Designing a minibinder against a Sphingorhabdus DUF6878 protein

The target is a DUF6878 domain-containing protein from Sphingorhabdus, and the sequence used here may be just one domain of it.

Target sequence: MNDFSQLAANYLAGQAERSAIADQEIVAMKAVLLPQLAAHGILTVEIRFDGYGDSGAIEEISFFGANGKVMECPDVDVACKGKDAVKLASLLEDFAYEALERHHGGWEINEGAFGELLIDVADASFQLDCNLRFISHDSHSTEL

Starting binder, 78 residues: SHKKQEKLNELADILKRPRSQDTLEERVEVGVIVLKEFVKDPSKSSSEIRKIIEENGLKADQYDVFLIRKVLKEYVAL

Backbone model:
């Protein structure tokens, strides 16, 4: 294997390792989030995000119970194995950022992206809906 | 260690990211606040730290606070 092929192989191995670690972290967070949300009667969580102009944030986290009842975020401490306890809201924030970093790196750069992460607690479903923005233009010509 | 130096380099890279509305000096000040709050209480959320940054008259991208916190957590775990 020549030097350029080895550099490419090393780069790809490093990316695969980082992806595997990220996937493991996401799985670990799900395992904590789902029981805690269920224990508090929450059936759906909606996490809205917006990234634009090299700036990104979670704009809102909404919680819904049975029959679409709007609920407050439970004020509870949770901990992933081997990690310090944080508030449930903080773990939800971190989860959304980890998911965006894993699946849509650069979501905040330039025209960026917006969307939501939907958690269906009963189905154990985590759906990341991401809308990428782009610039287009129309050309017009007028003889004066 | 080499792994610890890698994390310090990642932190520097986060602080060097260009922003449309702030200077490098302001980004460093934000980074210092995040570090201080992390040392006081590693469980503090990105939202809580962002509020503190804004109370200090600085602008904070909540995602940057998350990225800095992530690097700091990884550094102390080495």
């Amino acid at each position: 294997m020549n030097d350029f092929s080895q550099l490419a192989a090393n780069y790809l191995a490093g990316q695969a390792e980082r992806s595997a670690i990220a996937d493991q972290e996401i799985v670990a967070m799900k395992a904590v989030l789902l029981p805690q949300l269920a224990a508090h009667g929450i059936l759906t969580v909606e996490i809205r995000f917006d990234g634009y102009g090299d700036s990104g944030a979670i704009e809102e986290i909404s919680f819904f119970g049975a029959n679409g009842k709007v609920m407050e975020c439970p004020d509870v401490d949770v901990a992933c194995k081997g990690k310090d306890a944080v508030k449930l809201a903080s773990l939800l924030e971190d989860f959304a950022y980890e998911a965006l970093e894993r699946h849509h790196g650069g979501w905040e750069i330039n025209e960026g992206a917006f969307g939501e992460l939907l958690i269906d607690v009963a189905d154990a479903s985590f759906q990341l809906d991401c809308n990428l923005r782009f610039i287009s233009h129309d050309s017009h010509s007028t003889e004066l | 260690s080499h792994k610890k130096q890698e994390k310090l380099n990642e932190l520097a890279d986060i602080l060097k990211r260009p922003r449309s509305q702030d200077t490098l000096e302001e980004r460093v000040e934000v980074g210092v606040i995040v570090l201080k709050e992390f040392v006081k209480d590693p469980s503090k959320s990105s939202s809580e730290i962002r509020k503190i940054i804004e109370e200090n008259g600085l602008k904070a991208d909540q995602y940057d606070v998350f990225l800095i916190r992530k690097v700091l957590k990884e550094y102390v775990a080495l």

The site on the target has an acidic helical face, where Glu93, Asp94, Glu98 and Glu101 surround Tyr97. Beside it lie a strand running from Ser55 to Ile58 and a loop carrying Trp107 and Glu108. The starting binder meets this surface mostly with helix 4, along with the start of helix 3 and several loop residues.

All structures and binding outcomes here are computed predictions, not assay measurements. Each candidate makes a substitution in the working design, meaning the best binder so far, and is compared with it.

1. The substitution p.Gln62Glu, in binder helix 4, is expected to strengthen the complex. Glutamine packs against target Ala57 and Tyr97 and hydrogen-bonds to the tyrosine. Glutamate keeps the Tyr97 interactions, gives up Ala57 and sits near the like charge of target Glu93, while binder Lys70 gains packing against target Glu101. These contacts don't readily explain why an extra acid helps. Glu62 is carried forward.

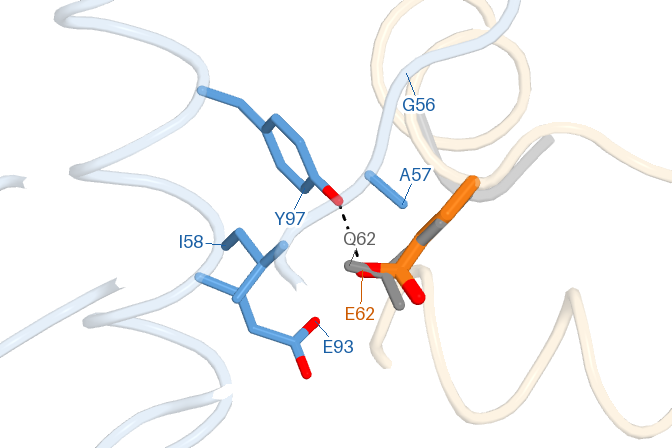
The p.Gln62Glu substitution, with the old side chain gray, the new one orange, and target Gly56, Ala57, Ile58, Glu93 and Tyr97 blue. Throughout, dashed lines are the polar contacts of just the one model drawn; a bond that most other predictions lack is treated as absent in the text.

2. The p.Arg69Lys variant, also in helix 4, is likely to bind far less avidly than the working design. Arginine forms a salt bridge with target Asp94, whereas lysine finds no lasting partner. Since the charge is unchanged, the position probably depends on arginine's longer reach or its flat guanidinium group, which pairs well with a carboxylate. Arg69 stays.

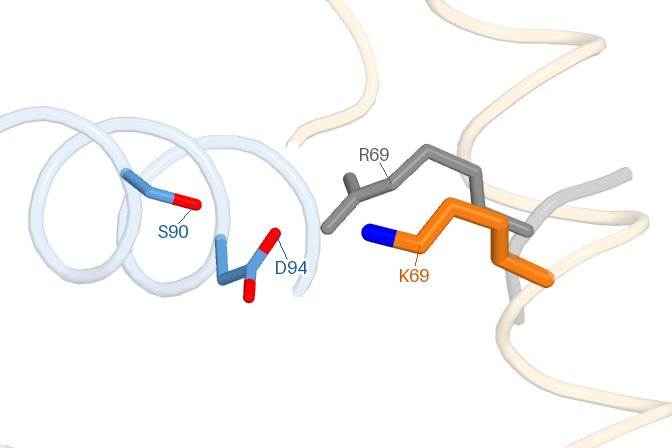
The p.Arg69Lys substitution with target Ser90 and Asp94.

3. With p.Ser47Pro, in helix 3, predicted affinity is greatly diminished. Serine hydrogen-bonds to target Glu93, but the proline variant cannot be placed reliably on the target. Proline has neither a hydroxyl nor a backbone NH to donate, and it restricts the backbone, any of which could contribute. Ser47 is retained.

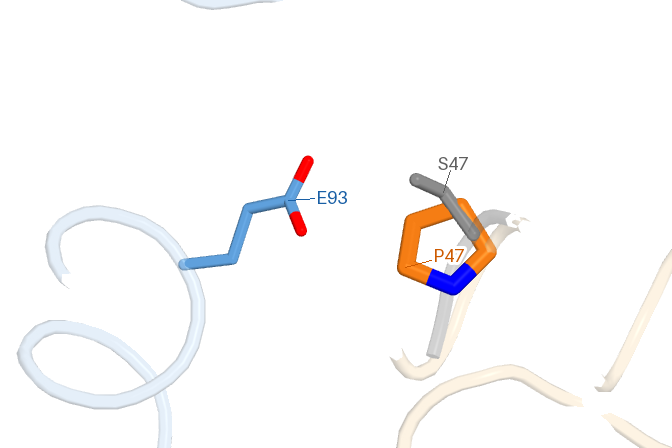
The p.Ser47Pro substitution beside target Glu93.

4. The p.Asp61Ser variant's modelled grip on the target is tighter than before. In the loop leading into helix 4, aspartate rests against target Ser55 and Gly56 and hydrogen-bonds to the Gly56 backbone. Serine keeps that bond and the Ser55 contact. Next door, binder Glu62 gains a backbone-to-backbone hydrogen bond with target Gly56 and packing against Ala57. A smaller, neutral residue may let this segment settle against the strand, even though binder Asp64 now approaches the like charge of target Glu108 and binder Lys70 loses its packing against target Glu101. Ser61 joins the working design.

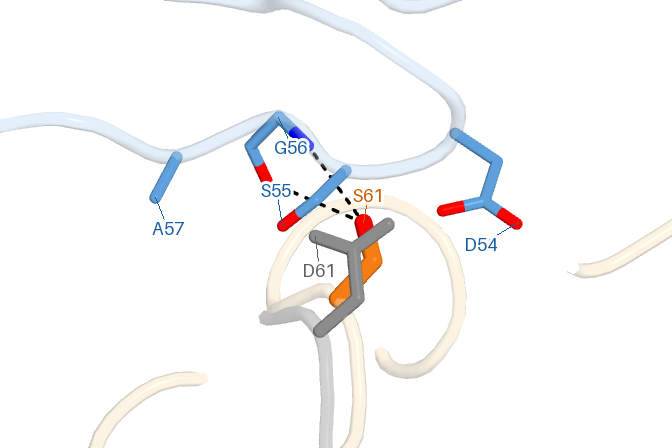
The p.Asp61Ser substitution with target Asp54, Ser55, Gly56 and Ala57.

5. Putting p.Tyr63Lys into helix 4 likely makes a poorer binder. Tyrosine lies against target Gly56, Tyr97, Trp107 and Glu108, with a main-chain hydrogen bond to Gly56. Lysine preserves these contacts and adds salt bridges to target Glu101 and Glu108. Binder Leu67 also reaches Glu101, but binder Lys70 loses its bridge to that residue. The new ion pairs may partly just replace an existing one, and a flexible chain probably fits the aromatic neighbors less well than a ring. Tyr63 stays.

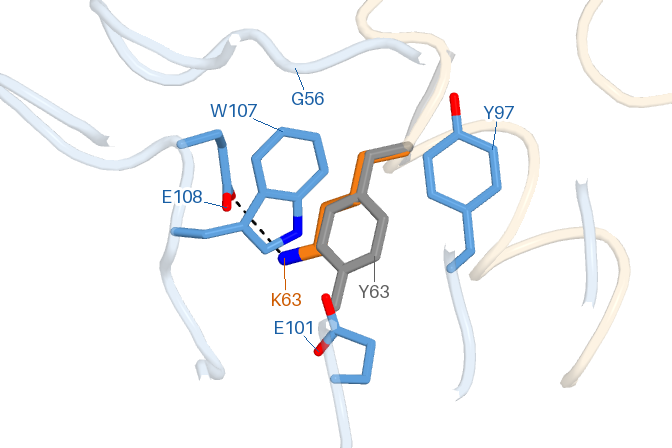
The p.Tyr63Lys substitution among target Gly56, Tyr97, Glu101, Trp107 and Glu108.

6. Were the binder to take on p.Phe66Arg, the predicted result would be a large loss of binding. This helix 4 phenylalanine lies across target Asp94, Tyr97 and Glu98, and with arginine no dependable bound arrangement emerges. A positive charge looks attractive among those acids, but it apparently cannot replace the ring's packing. Phe66 is kept.

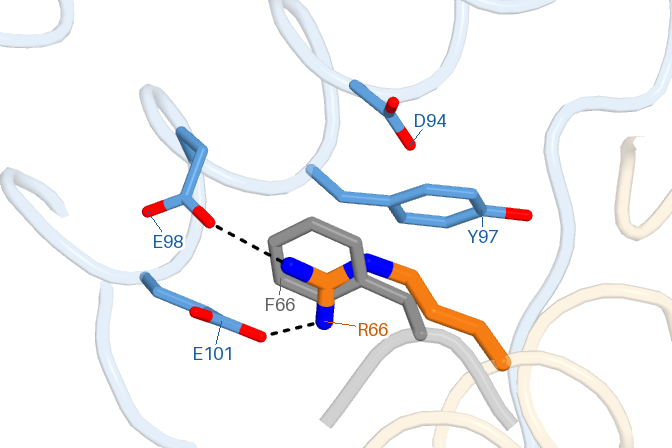
The p.Phe66Arg substitution with target Asp94, Tyr97, Glu98 and Glu101.

7. One helical turn further along, p.Lys70Met is expected to weaken the complex considerably. Lysine packs against target Glu98 and forms salt bridges with Glu98 and Glu101. Methionine only grazes target Asp94, and binder Lys73 loses its own bridge to that aspartate. The side chains are similar in size, which points to the missing charge as the cause. Lys70 remains.

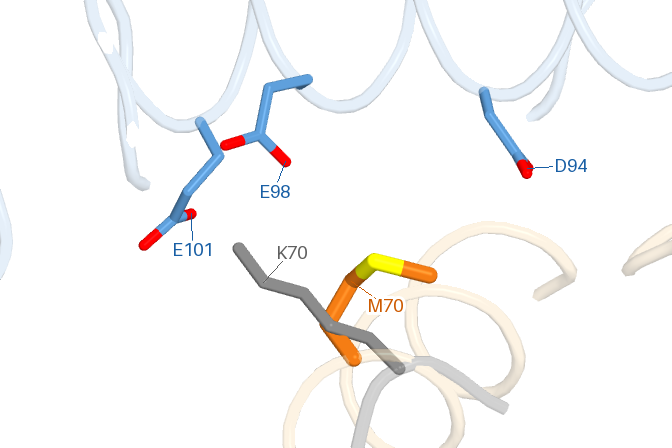
The p.Lys70Met substitution with target Asp94, Glu98 and Glu101.

8. The p.Tyr63Glu variant is likely to bind much less avidly than the working design. Tyrosine's contacts span the target's strand, helix and loop, while the glutamate variant has no trustworthy placement. It plausibly suffers both from losing the ring and from bringing a negative charge near target Glu101 and Glu108, which would fit the milder setback with lysine. The candidate is dropped.

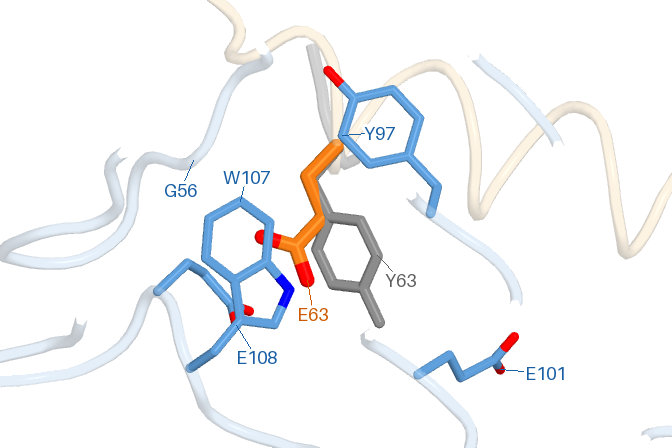
The p.Tyr63Glu variant laid onto the earlier design's pose, with target Gly56, Tyr97, Glu101, Trp107 and Glu108.

9. For p.Arg69Glu, computed affinity falls far below that of the working design. The arginine that pairs with target Asp94 becomes an acid, and the binder's position on the target becomes uncertain. Charge reversal presumably turns an attraction into a repulsion. Arg69 is kept.

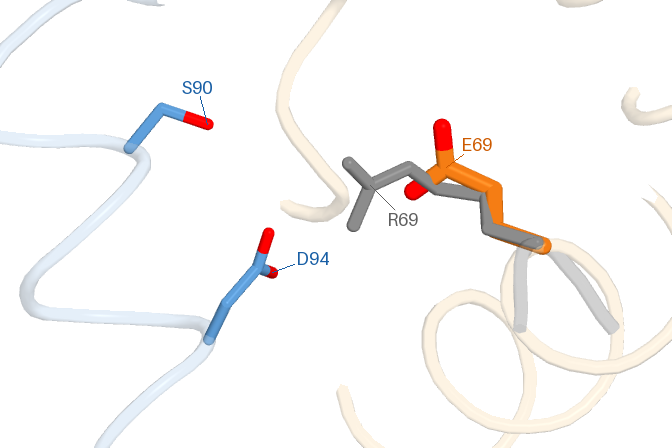
The p.Arg69Glu variant overlaid on the earlier design's pose, with target Ser90 and Asp94.

10. With p.Glu62Gln, which restores the starting residue, the binder's predicted grip is looser than before. Glutamine keeps the contacts with target Ala57 and Tyr97 and adds a hydrogen bond to the Ile58 backbone, but the main-chain bond to target Gly56 disappears. So do the packing of binder Arg19 against target Asp54 and the bond from binder Ser47's backbone to target Glu93. These losses seem to outweigh relief from like charges near target Glu93 and Glu108. Glu62 stays, now favored with either aspartate or serine preceding it.

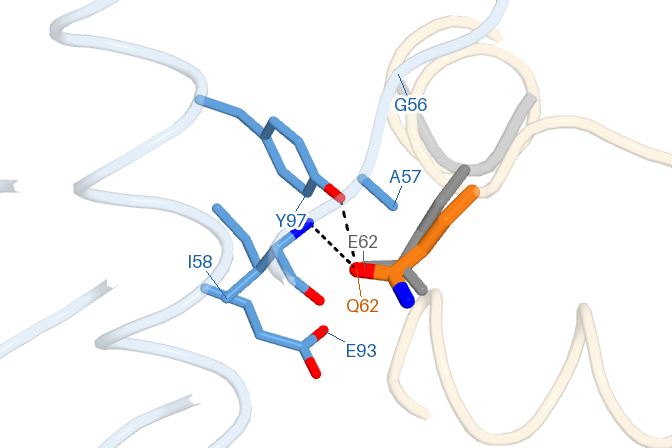
The p.Glu62Gln substitution with target Gly56, Ala57, Ile58, Glu93 and Tyr97.

11. A binder carrying p.Arg69Tyr is likely a far poorer one than the working design. Tyrosine makes no persistent contact in place of arginine's bridge to target Asp94. Binder Lys73 also loses its bridge to that aspartate, and binder Ser47 loses its backbone bond to target Glu93. Bulk and a hydroxyl appear to be no substitute for the guanidinium group, so the working design is unchanged.

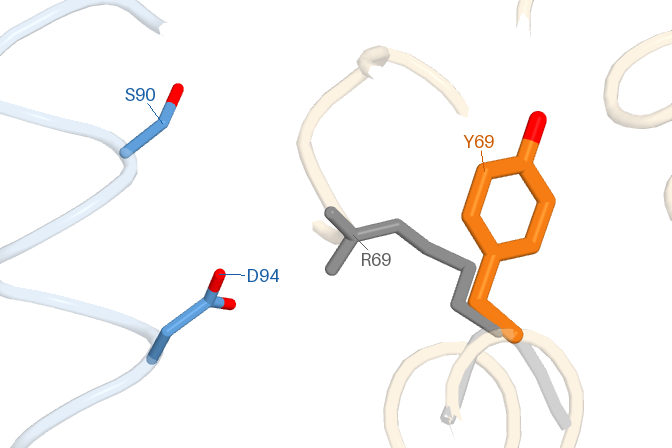
The p.Arg69Tyr substitution with target Ser90 and Asp94.

12. If the binder took on p.Pro18Val, in a loop, the expected result would be a steep loss of binding. Proline only brushes target Asp54, and valine has no stable contact, so direct interactions explain little. Elsewhere, binder Ser47 loses its backbone bond to target Glu93, and binder Ser61 its bond to the target Gly56 backbone. Proline's rigidity may help hold the binder in a shape that supports those bonds. Pro18 stays.

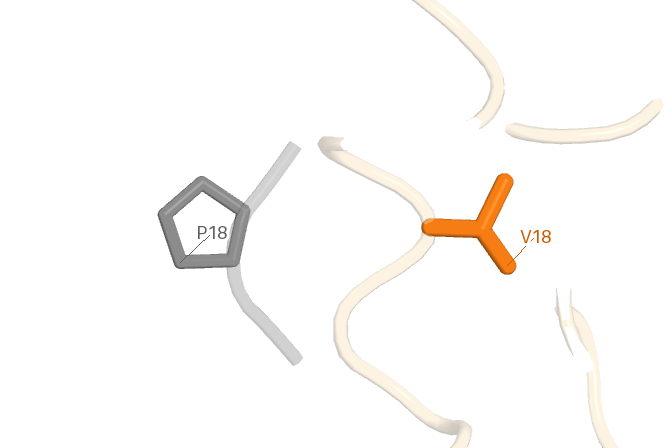
The p.Pro18Val substitution, with the old binder laid onto the new pose and no target residue close enough to draw.

13. The substitution p.Ser47Asp is expected to weaken the complex severely. In the working design, this serine hydrogen-bonds to target Glu93 through both its backbone and its side chain. With aspartate, the model gives no convincing bound position. The probable reason is that a carboxylate repels the glutamate to which the hydroxyl could donate a bond. Ser47 remains.

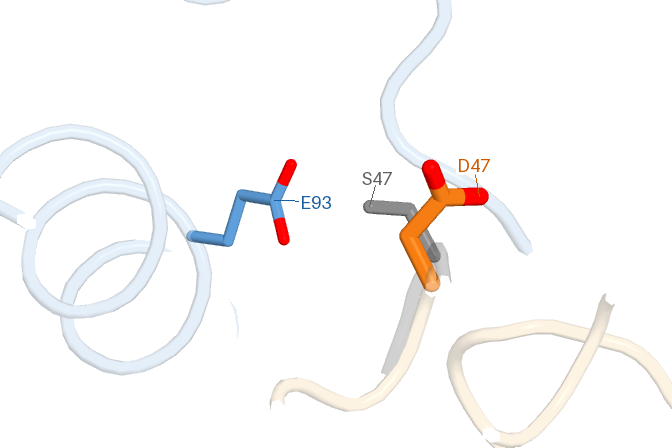
The p.Ser47Asp substitution beside target Glu93.

14. The p.Ser46Met variant, in helix 3, is likely to bind far less avidly than the working design. Serine makes only glancing contact with target Glu93 and Asp94, whereas methionine packs against Tyr97. Binder Ser61 gains packing against target Gly56, and binder Tyr63 gains hydrogen bonds to target Glu101 and Trp107. However, binder Ser45 leaves target Ser90, and binder Ser47 loses its bonds to target Glu93. The larger side chain may lever the start of helix 3 away, at a cost the new contacts don't repay. Ser46 is kept.

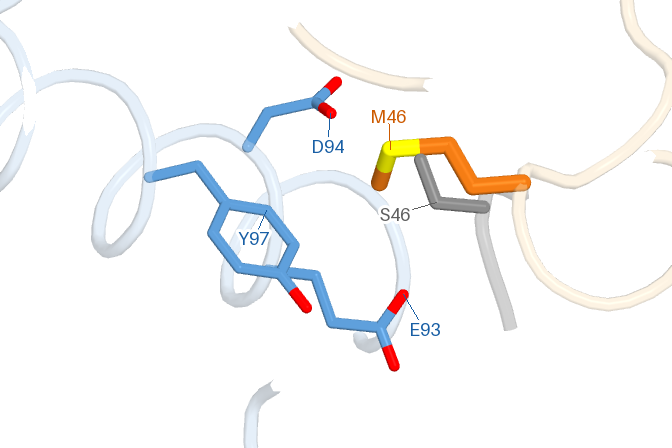
The p.Ser46Met substitution with target Glu93, Asp94 and Tyr97.

15. With p.Ser47Tyr, predicted affinity is diminished relative to the working design. Serine's hydrogen bonds to target Glu93 give way to a marginal contact. Tyrosine has a hydroxyl too, but probably holds it too far out to serve the same purpose. It may cost less than proline or aspartate because it keeps the backbone NH and adds no negative charge. The candidate is set aside.

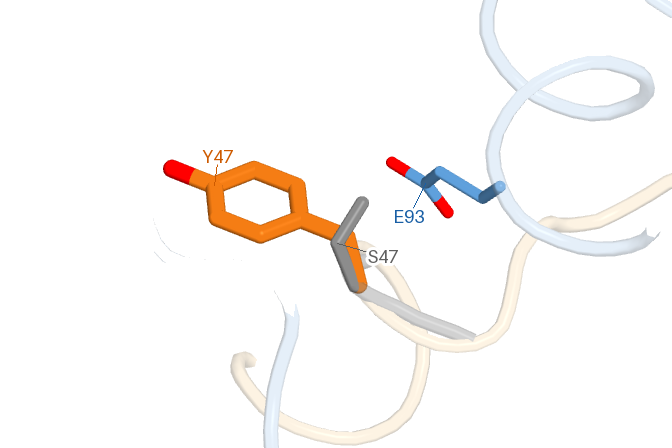
The p.Ser47Tyr substitution beside target Glu93.

16. The p.Phe66Leu variant's modelled grip is much looser than before. Phenylalanine covers target Asp94, Tyr97 and Glu98, while leucine leaves the binder without a well-defined placement. Taken with the arginine result, this suggests that the position needs a broad aromatic face and that hydrophobicity alone is insufficient. Phe66 stays.

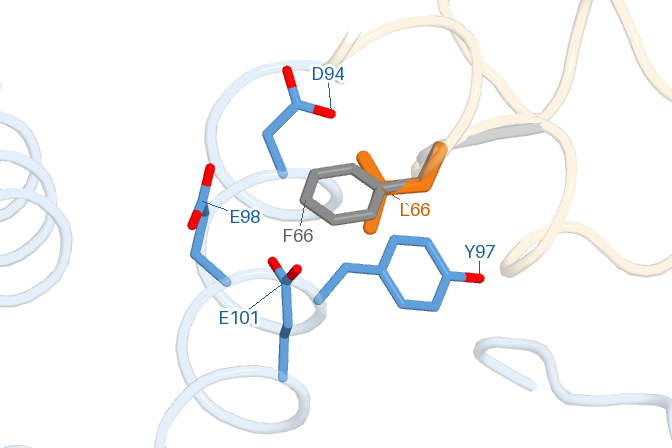
The p.Phe66Leu variant laid onto the earlier design's pose, with target Asp94, Tyr97, Glu98 and Glu101.

17. With p.Phe66Tyr, the binder is likely on par with the working design. The ring still lies against target Asp94 and Tyr97, and a hydrogen bond to target Glu98 replaces the packing there. Binder Lys70 also stops packing against that glutamate. Keeping the ring appears to preserve what matters, with the hydroxyl bringing no net gain. The working design retains Phe66.

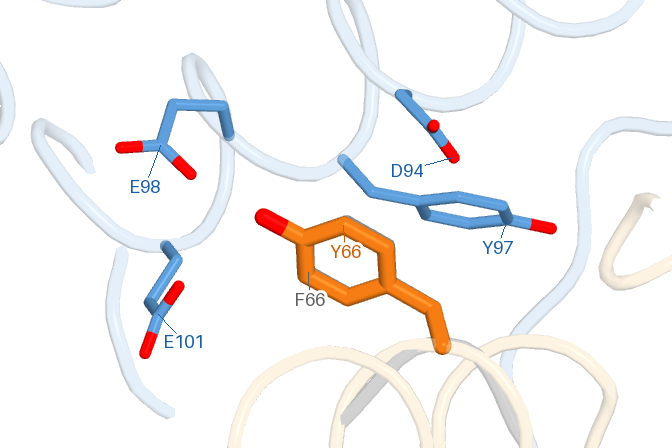
The p.Phe66Tyr substitution with target Asp94, Tyr97, Glu98 and Glu101.

18. Were the binder to take on p.Thr23Ser, in a loop, the predicted result would be an improvement in binding. Neither residue makes sustained contact with the target, and the only interface change is that binder Arg19 no longer packs against target Asp54. The contacts don't explain the gain, although removing threonine's methyl group could alter the loop's preferred shape. Ser23 is carried forward.

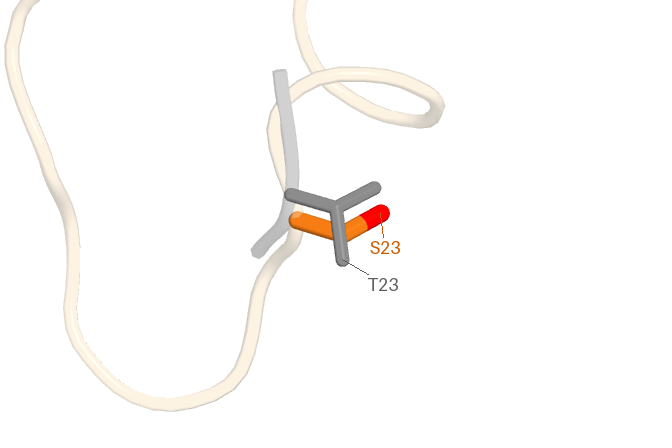
The p.Thr23Ser substitution, with no target residue near enough to be drawn.

The best design overall combines p.Thr23Ser, p.Asp61Ser and p.Gln62Glu. It is predicted to bind far better than the starting binder, and its interface is modelled with confidence.

Final binder: SHKKQEKLNELADILKRPRSQDSLEERVEVGVIVLKEFVKDPSKSSSEIRKIIEENGLKASEYDVFLIRKVLKEYVAL

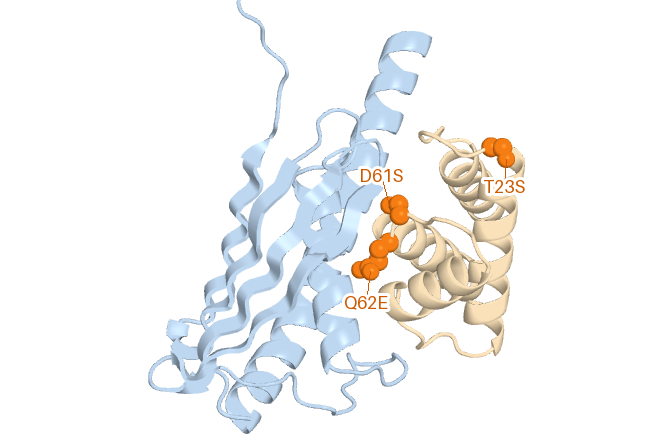
The whole final complex, with the target pale blue, the binder pale orange and the side chains that differ from the start shown as orange spheres.

For this target, the predictions favor a binder helix that offers aromatic rings alongside well-placed positive charges. Binder position 63 does best with tyrosine, against target Tyr97 and Trp107, and position 66 accepts phenylalanine or tyrosine. Among the residues tried, only arginine works at binder position 69, opposite target Asp94. Binder Lys70 supplies the charge for target Glu98 and Glu101. Binder Lys73 and Arg17 also form salt bridges, to target Asp94 and Glu108 respectively, though neither is tested by substitution.

Around that core, the predictions favor small, neutral side chains on the binder: Ser46 and Ser47 where helix 3 meets target Glu93, and Ser61 against the target strand. They also prefer Glu62, despite the acidic surroundings, and Pro18 and Ser23 in the binder's loop regions, despite little or no direct contact.

The changes to avoid in the binder, on these predictions, are acids at positions 47, 63 and 69, loss of the ring at 63 or 66, loss of the charge at 70, bulk at 46 or 47, and proline at 47. An added salt bridge or packing contact is no guarantee of better predicted binding, particularly when existing bonds are lost along with it.